Researcher: The target is a saposin-like type B domain-containing protein from Hexamita inflata: MFQLIYVMLSNEIFKIDLKCDVCVIVIDSVYAYVEDQDNEQAVTEYLGKVCEYIPQDLFNWCEQMIQTYYQVLIQEIVEGHPPYEICQSLTLC

The starting binder is a nanobody: QVQLQESGGGLVQAGGSLRLSCAASGGKISKYLMGWFRQAPGKEREFVAASYAYSGLTYYADSVRGRFTISRDNAKNTVYLEMNSLKPEDTAVYYCAAGDPIAIFGRRLEDYPFWGQGTQVTVSS

The predicted pose of the binder on its target:
Amino acid sequence: MFQLIYVMLSNEIFKIDLKCDVCVIVIDSVYAYVEDQDNEQAVTEYLGKVCEYIPQDLFNWCEQMIQTYYQVLIQEIVEGHPPYEICQSLTLC
Amino acid sequence: QVQLQESGGGLVQAGGSLRLSCAASGGKISKYLMGWFRQAPGKEREFVAASYAYSGLTYYADSVRGRFTISRDNAKNTVYLEMNSLKPEDTAVYYCAAGDPIAIFGRRLEDYPFWGQGTQVTVSS
């Protein structure tokens, strides 16, 4: 509802969709790479370096996202929440 | 290392449907970004579709959007490409590929280190 109105006024939805997709892909990769997702240490270690795998254009944004939401990301991932739900709670989707 | 084997290709009339399968071994598809590419004679291999491991996030080439569907069956360790409303322009060798789940958007050949042997799809007019 609000996003549809936002699209009609600017290109912000296009930018938000990009941020949403990157957020979802990052969290998806945690579930793919970390064998035991309720292992907080393993999740923490992966999140500490995940942005190194992101294209350079998006590196700074990825680092800012991780640092801003660090503790929430770790908790939500360890609790096994779906990637889209996590990214929606951060208002990136 | 994951190994991929496509099947289900063949000859089909324009407007018809076909489902390709990509069976994986030596690795679980739940750990990979999975994609389909195709190569028509004399052309470069081109992106068709991608599916991310857990989220269900998918991308499609504009030429196939609305007609093709990528899907997974983790229990069978198999990825599918359902192709509907086929056109002669869809004639190509179709390749299954597995790539790094952190690849952003998953549209480039470079995003996929592992490839199947390909299966021929021929759409007659």

How does it sit on the target?

Modeller: The structures and binding changes here are all computed predictions, not laboratory measurements. Numbering is sequential along each chain, with no antibody scheme.

The binder's CDR2 lies against a target helix. Its A53, Y54 and S55 hydrogen-bond to target D28, its Y59 hydrogen-bonds to target D21, and its Y52 and L57 rest on target I25. In CDR3, P101, I102, I104 and F105 cover a largely hydrophobic surface that includes target L18, I25, Y33, V50 and I54.

Researcher: Does the binder replacement Y59→F enhance predicted binding?

Modeller: No, it reduces predicted binding. Removing the hydroxyl costs the hydrogen bond to target D21, leaving only the ring against it, and binder L57 loses contact with that aspartate too. The carboxylate probably prefers a donor beside it. The starting design remains the template, meaning the best design so far, on which each trial builds.

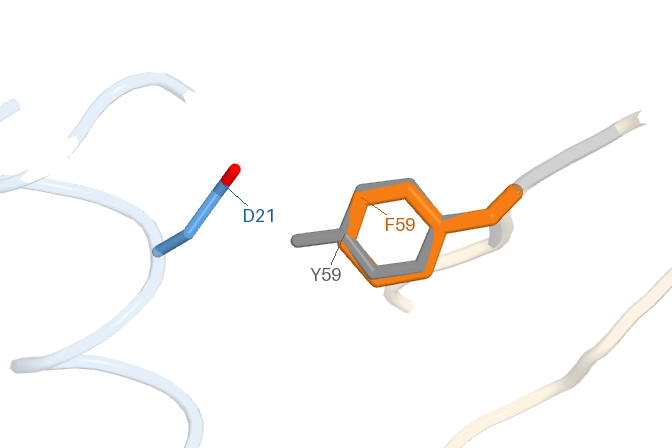
Y59→F beside target D21, with the old binder laid onto the new pose, the old side chain gray, the new one orange and the target blue. Here and below, any dashes link polar atoms that lie close in one sampled model; a bond that most other predictions lack is treated as absent in the text.

Researcher: Tell me whether I104→L binds better or worse than the template.

Modeller: Better, by prediction. Leucine keeps isoleucine's contacts with target I25, I54 and P55 and adds V22, while binder F105 gains target I25. Branching farther from the backbone seems to suit this hydrophobic patch. L104 joins the template.

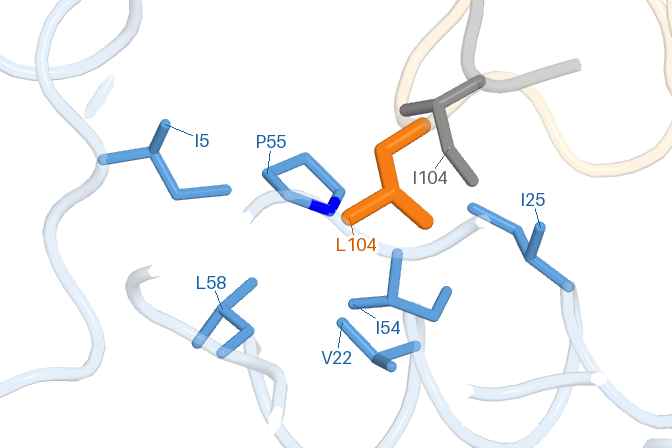
I104→L among target V22, I25, I54 and P55.

Researcher: Should I expect R108→W to leave binding intact, or change it?

Modeller: Expect it to stay about the same. Neither arginine nor tryptophan makes a steady target contact here, which may be why such different chemistry matters so little. The template keeps R108.

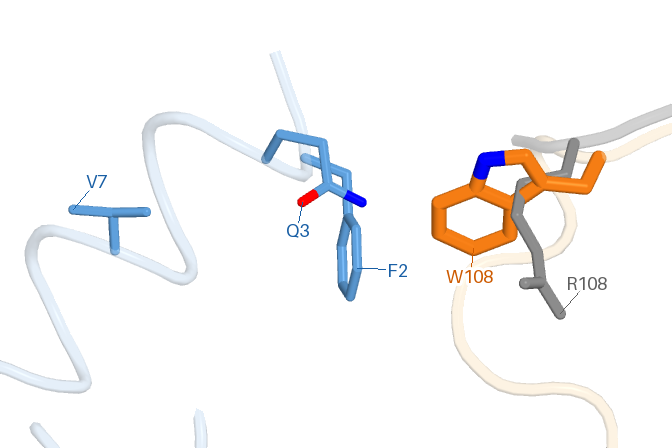
R108→W with target F2, Q3 and V7.

Researcher: Can you tell me whether S55→K, I102→Y and R108→L together improve affinity?

Modeller: No, predicted affinity drops sharply, and the variant cannot be placed reliably on the target. In the template, S55 hydrogen-bonds to target D28, and I102 nestles among target I25, V26, S29, V50, Y53 and I54. Larger side chains could disrupt either site, but this trial cannot assign blame. None of the three is kept.

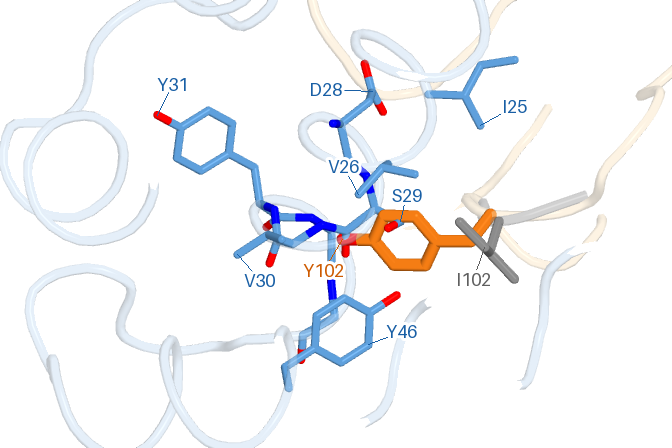
I102→Y near target I25, V26, S29 and Y33, with the variant laid onto the earlier design's pose.

Researcher: Does L104→P enhance binding?

Modeller: No, it greatly reduces modelled binding. Leucine reaches target V22, I25, I54 and P55, whereas proline touches only P55. Binder P101 also loses target S29, though binder F105 gains target L58. Proline is probably too short to fill the patch and may bend the loop. L104 stays.

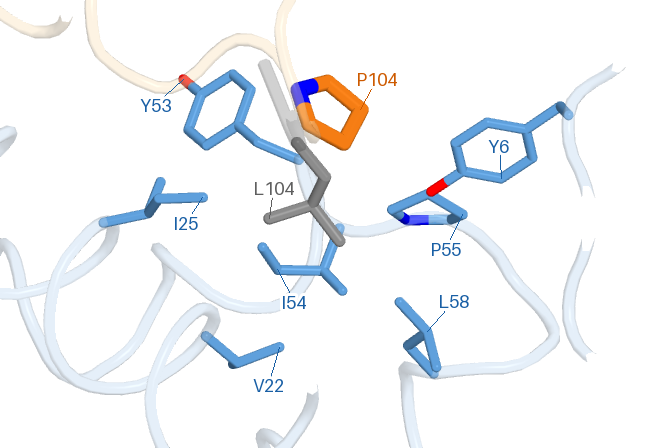
L104→P with target V22, I25, I54, P55 and L58.

Researcher: Does Y54→V leave binding better or worse than the template's?

Modeller: Neither; predicted binding looks about equal. Valine gives up tyrosine's hydrogen bond to the backbone of target Y31 and its contact with target A32. It still touches Y31 and keeps the backbone hydrogen bond to target D28, so the large ring appears dispensable. The template is unchanged.

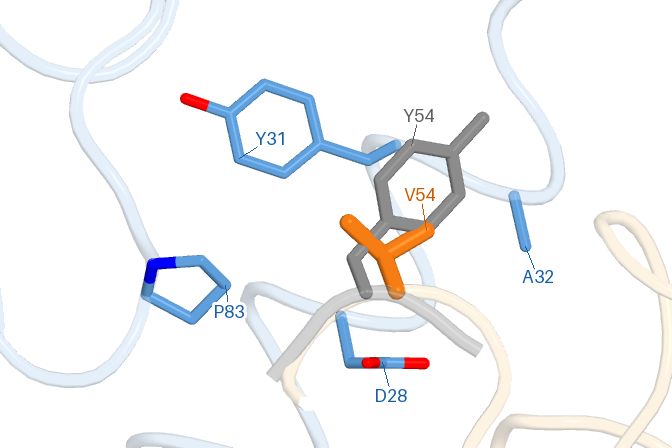
Y54→V beside target D28, Y31 and A32.

Researcher: Should I expect R108→S to change binding?

Modeller: No, predicted binding is left intact. Serine, like arginine, has no lasting contact with the target, suggesting that this template needs neither length nor charge there. The replacement is not carried forward.

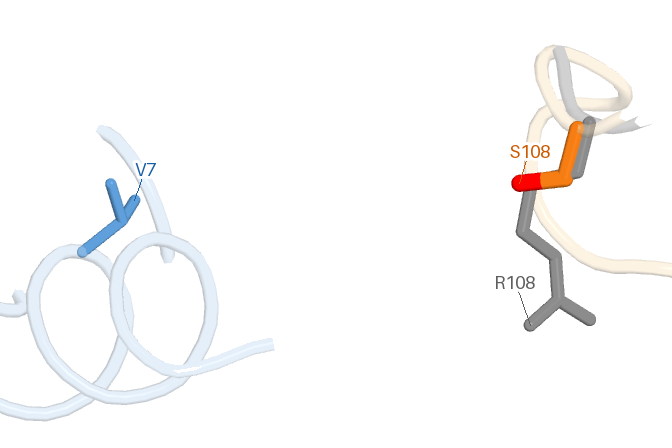
R108→S with target V7.

Researcher: Can you tell me whether Y54→F improves affinity?

Modeller: No, computed affinity is steady. Without the hydroxyl, the hydrogen bond to target Y31 disappears, but the ring lies against target D28, Y31 and A32, and the backbone bond to D28 survives. The hydroxyl seems to add little overall. The template keeps Y54.

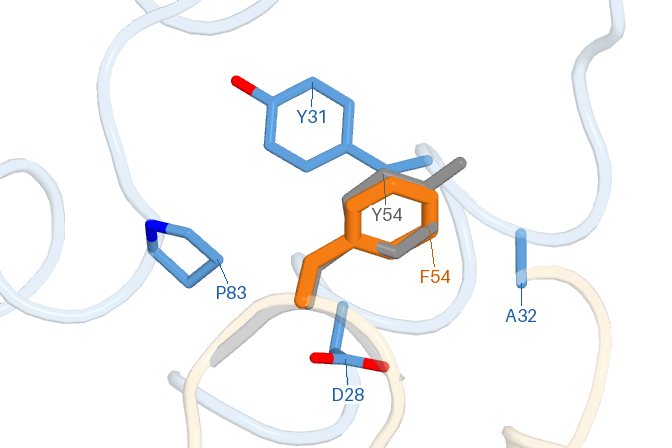
Y54→F beside target D28, Y31 and A32.

Researcher: Does the Y52→K variant enhance binding?

Modeller: No, predicted binding falls steeply. Tyrosine rests on target I25, while the lysine variant has no trustworthy pose from which to read contacts. A charged, flexible chain is plausibly a poor substitute for a ring beside that hydrophobic residue. Y52 stays.

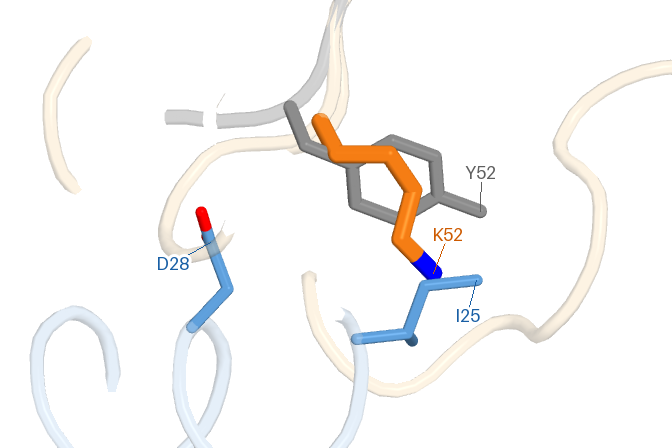
Y52→K near target I25 and D28, with the variant laid onto the earlier design's pose.

Researcher: Tell me whether combining Y52→R, Y54→W and R108→L makes binding better or worse.

Modeller: Far worse, by prediction, with no dependable placement on the target. Given the lysine result, losing binder Y52 from target I25 is a reasonable suspect. However, tryptophan could also crowd target Y31 and A32, and no replacement is isolated here. All three are discarded.

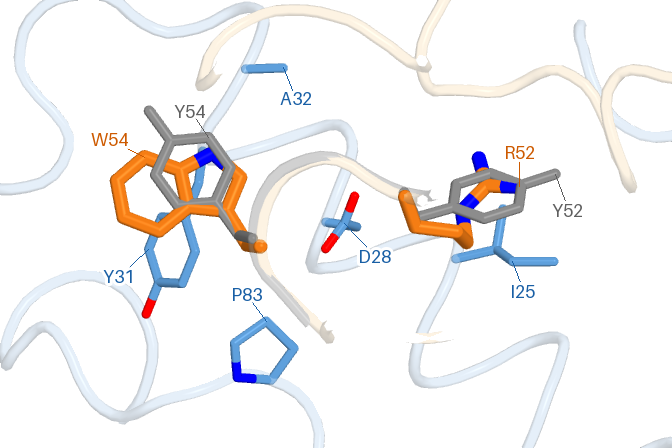
Y54→W and Y52→R with target I25, D28, Y31 and A32.

Researcher: Should I expect P113→L to leave binding intact, or change it?

Modeller: Expect it to remain intact. Neither proline nor leucine engages the target steadily from this late CDR3 position. The template keeps P113.

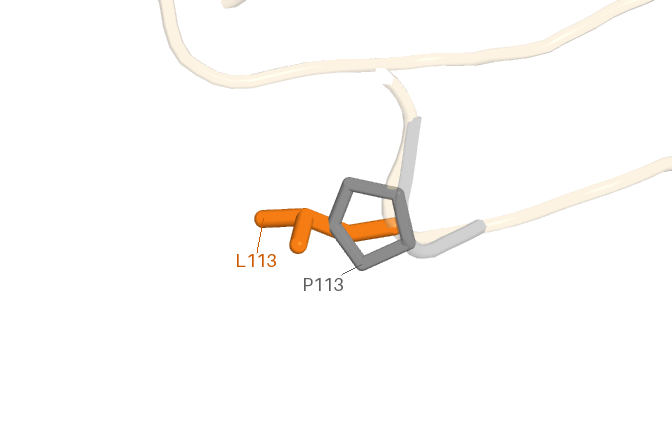
P113→L, with no target residue close enough to be drawn.

Researcher: Does Y52→S improve affinity?

Modeller: No, modelled affinity drops a long way. Serine gains a hydrogen bond to target D28 but abandons target I25. Meanwhile, binder A53 and Y54 lose their backbone bonds to D28, and Y54 loses its bond to target Y31. The ring at binder position 52 may therefore both cover I25 and hold CDR2 in place. Y52 is retained.

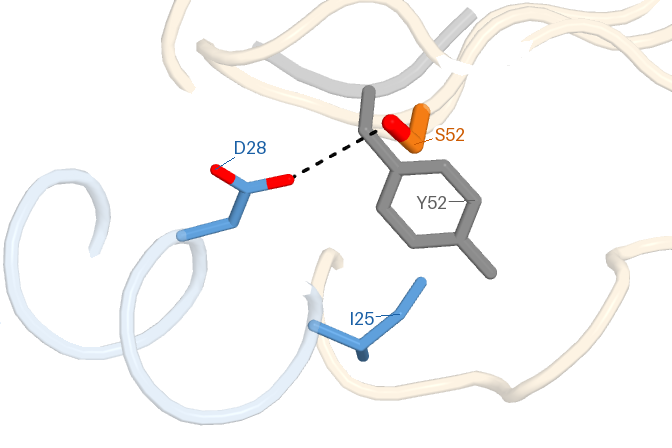
Y52→S beside target I25 and D28.

Researcher: Does F105→Y enhance binding?

Modeller: No, it strongly reduces predicted binding. In the template, phenylalanine contacts target I16, L18 and I25. Tyrosine keeps only L18 of these, and instead touches and hydrogen-bonds to target D21. Binder L104 also loses target I25 and I54. The hydroxyl seems to draw the loop away from packing that is worth more than the new bond. F105 stays.

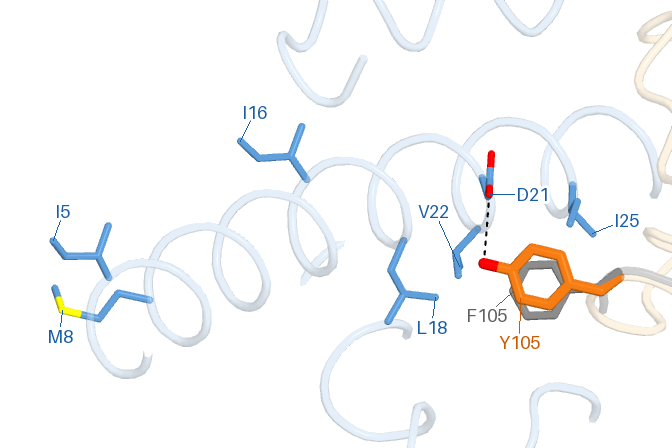
F105→Y among target I16, L18, D21 and I25.

Researcher: Tell me whether I102→W binds better or worse than the template.

Modeller: Worse, in the prediction. Isoleucine fits among target I25, V26, S29, V50, Y53 and I54, but tryptophan meets only target Y46 and Y53. Its broad ring is probably too large for the same recess. The template keeps I102.

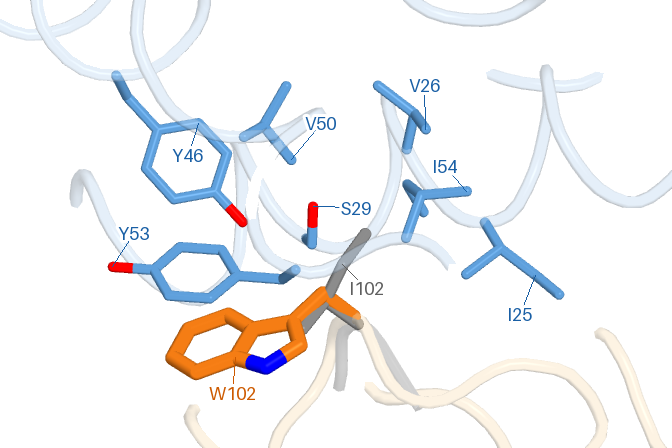
I102→W with target V26, S29, Y46, V50 and Y53.

Researcher: Should I expect Y54→H to leave binding intact, or change it?

Modeller: Expect a change for the better. Histidine keeps the backbone bond to target D28 and lies against target D28, Y31 and A32, without tyrosine's hydrogen bond to Y31. Phenylalanine makes the same contacts with no gain, so they do not explain the improvement. H54 joins L104 in the template.

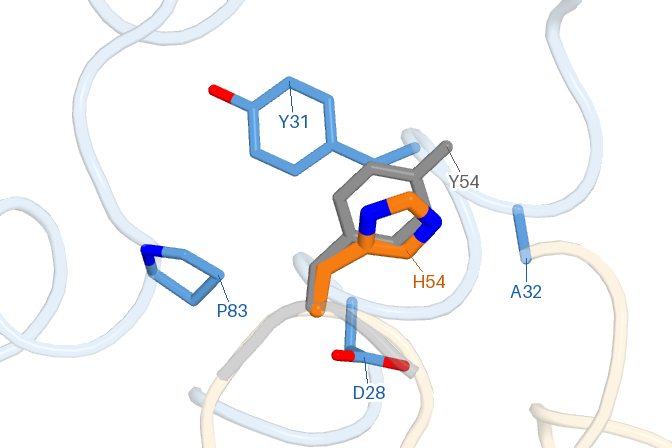
Y54→H beside target D28, Y31 and A32.

Researcher: Can you tell me whether A103→T improves affinity?

Modeller: No, predicted affinity holds steady. Alanine and threonine both merely graze target I25. Elsewhere, binder K31 gains contact with target E35 and binder L57 loses target D21. The template is unchanged.

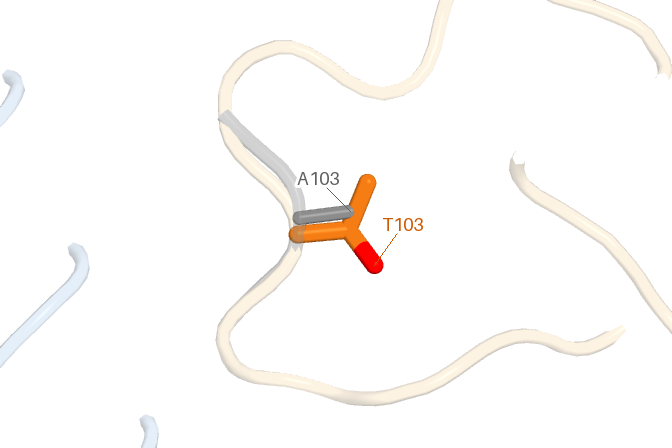
A103→T, with no target residue near enough to be drawn.

Researcher: Does the variant with G99→A, A103→T and R107→L enhance binding?

Modeller: Yes, it enhances predicted binding. Binder R107 has no steady contact, whereas L107 settles against the hydrophobic strand residues V7, L9 and F14 of the target. The binder's framework F47 also gains target F14, though its I102 loses target I25. Binder position 99 still has no steady partner, and 103 still only brushes I25. The leucine's packing is a plausible cause, but only A103→T has its own trial, so credit belongs to the combination. All three enter the template.

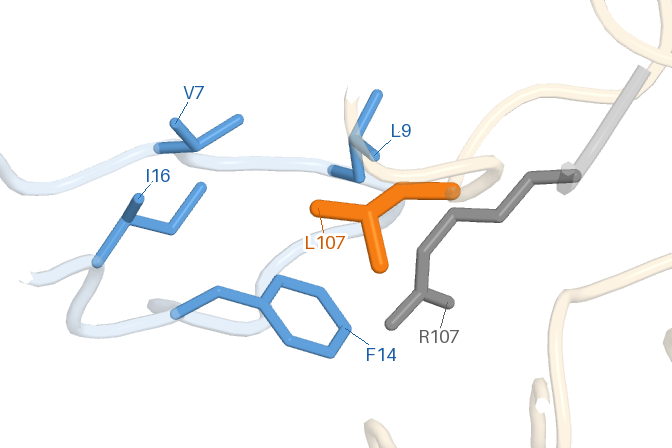
R107→L with target V7, L9, F14 and I16.

Researcher: Which design is best overall?

Modeller: The one carrying Y54→H, G99→A, A103→T, I104→L and R107→L, which is predicted to bind far better than the start, with a confidently modelled interface: QVQLQESGGGLVQAGGSLRLSCAASGGKISKYLMGWFRQAPGKEREFVAASYAHSGLTYYADSVRGRFTISRDNAKNTVYLEMNSLKPEDTAVYYCAAADPITLFGLRLEDYPFWGQGTQVTVSS

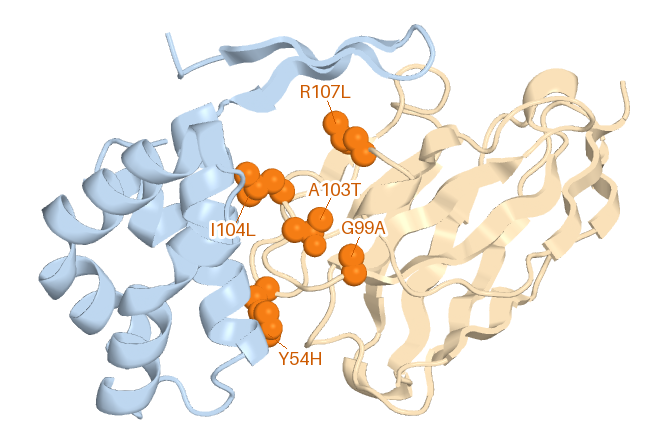
The whole final complex, with the target pale blue, the binder pale orange and side chains that differ from the start as orange spheres.

Researcher: What does this target want from a binder?

Modeller: The predictions favor hydrogen bonds from CDR2 alongside closely fitted hydrophobic packing from CDR3. In CDR2, that means Y52 over target I25, positions 53 to 55 bonded to target D28, and the Y59 hydroxyl on target D21. Binder position 54 tolerates valine, phenylalanine or tyrosine but does best with histidine. The best design also pairs its K31 with target E35 in a salt bridge.

In CDR3, they favor isoleucine at 102, leucine at 104 and phenylalanine at 105. Leucine at 107, accompanied by A99 and T103, extends the interface onto the target's strands. Single replacements at binder 103, 108 and 113 make little difference.

They argue against lysine or serine at 52, phenylalanine at 59, a bulky ring at 102, proline at 104 and tyrosine at 105. At both 52 and 105, a new hydrogen bond fails to make up for lost hydrophobic packing in the modelled complex.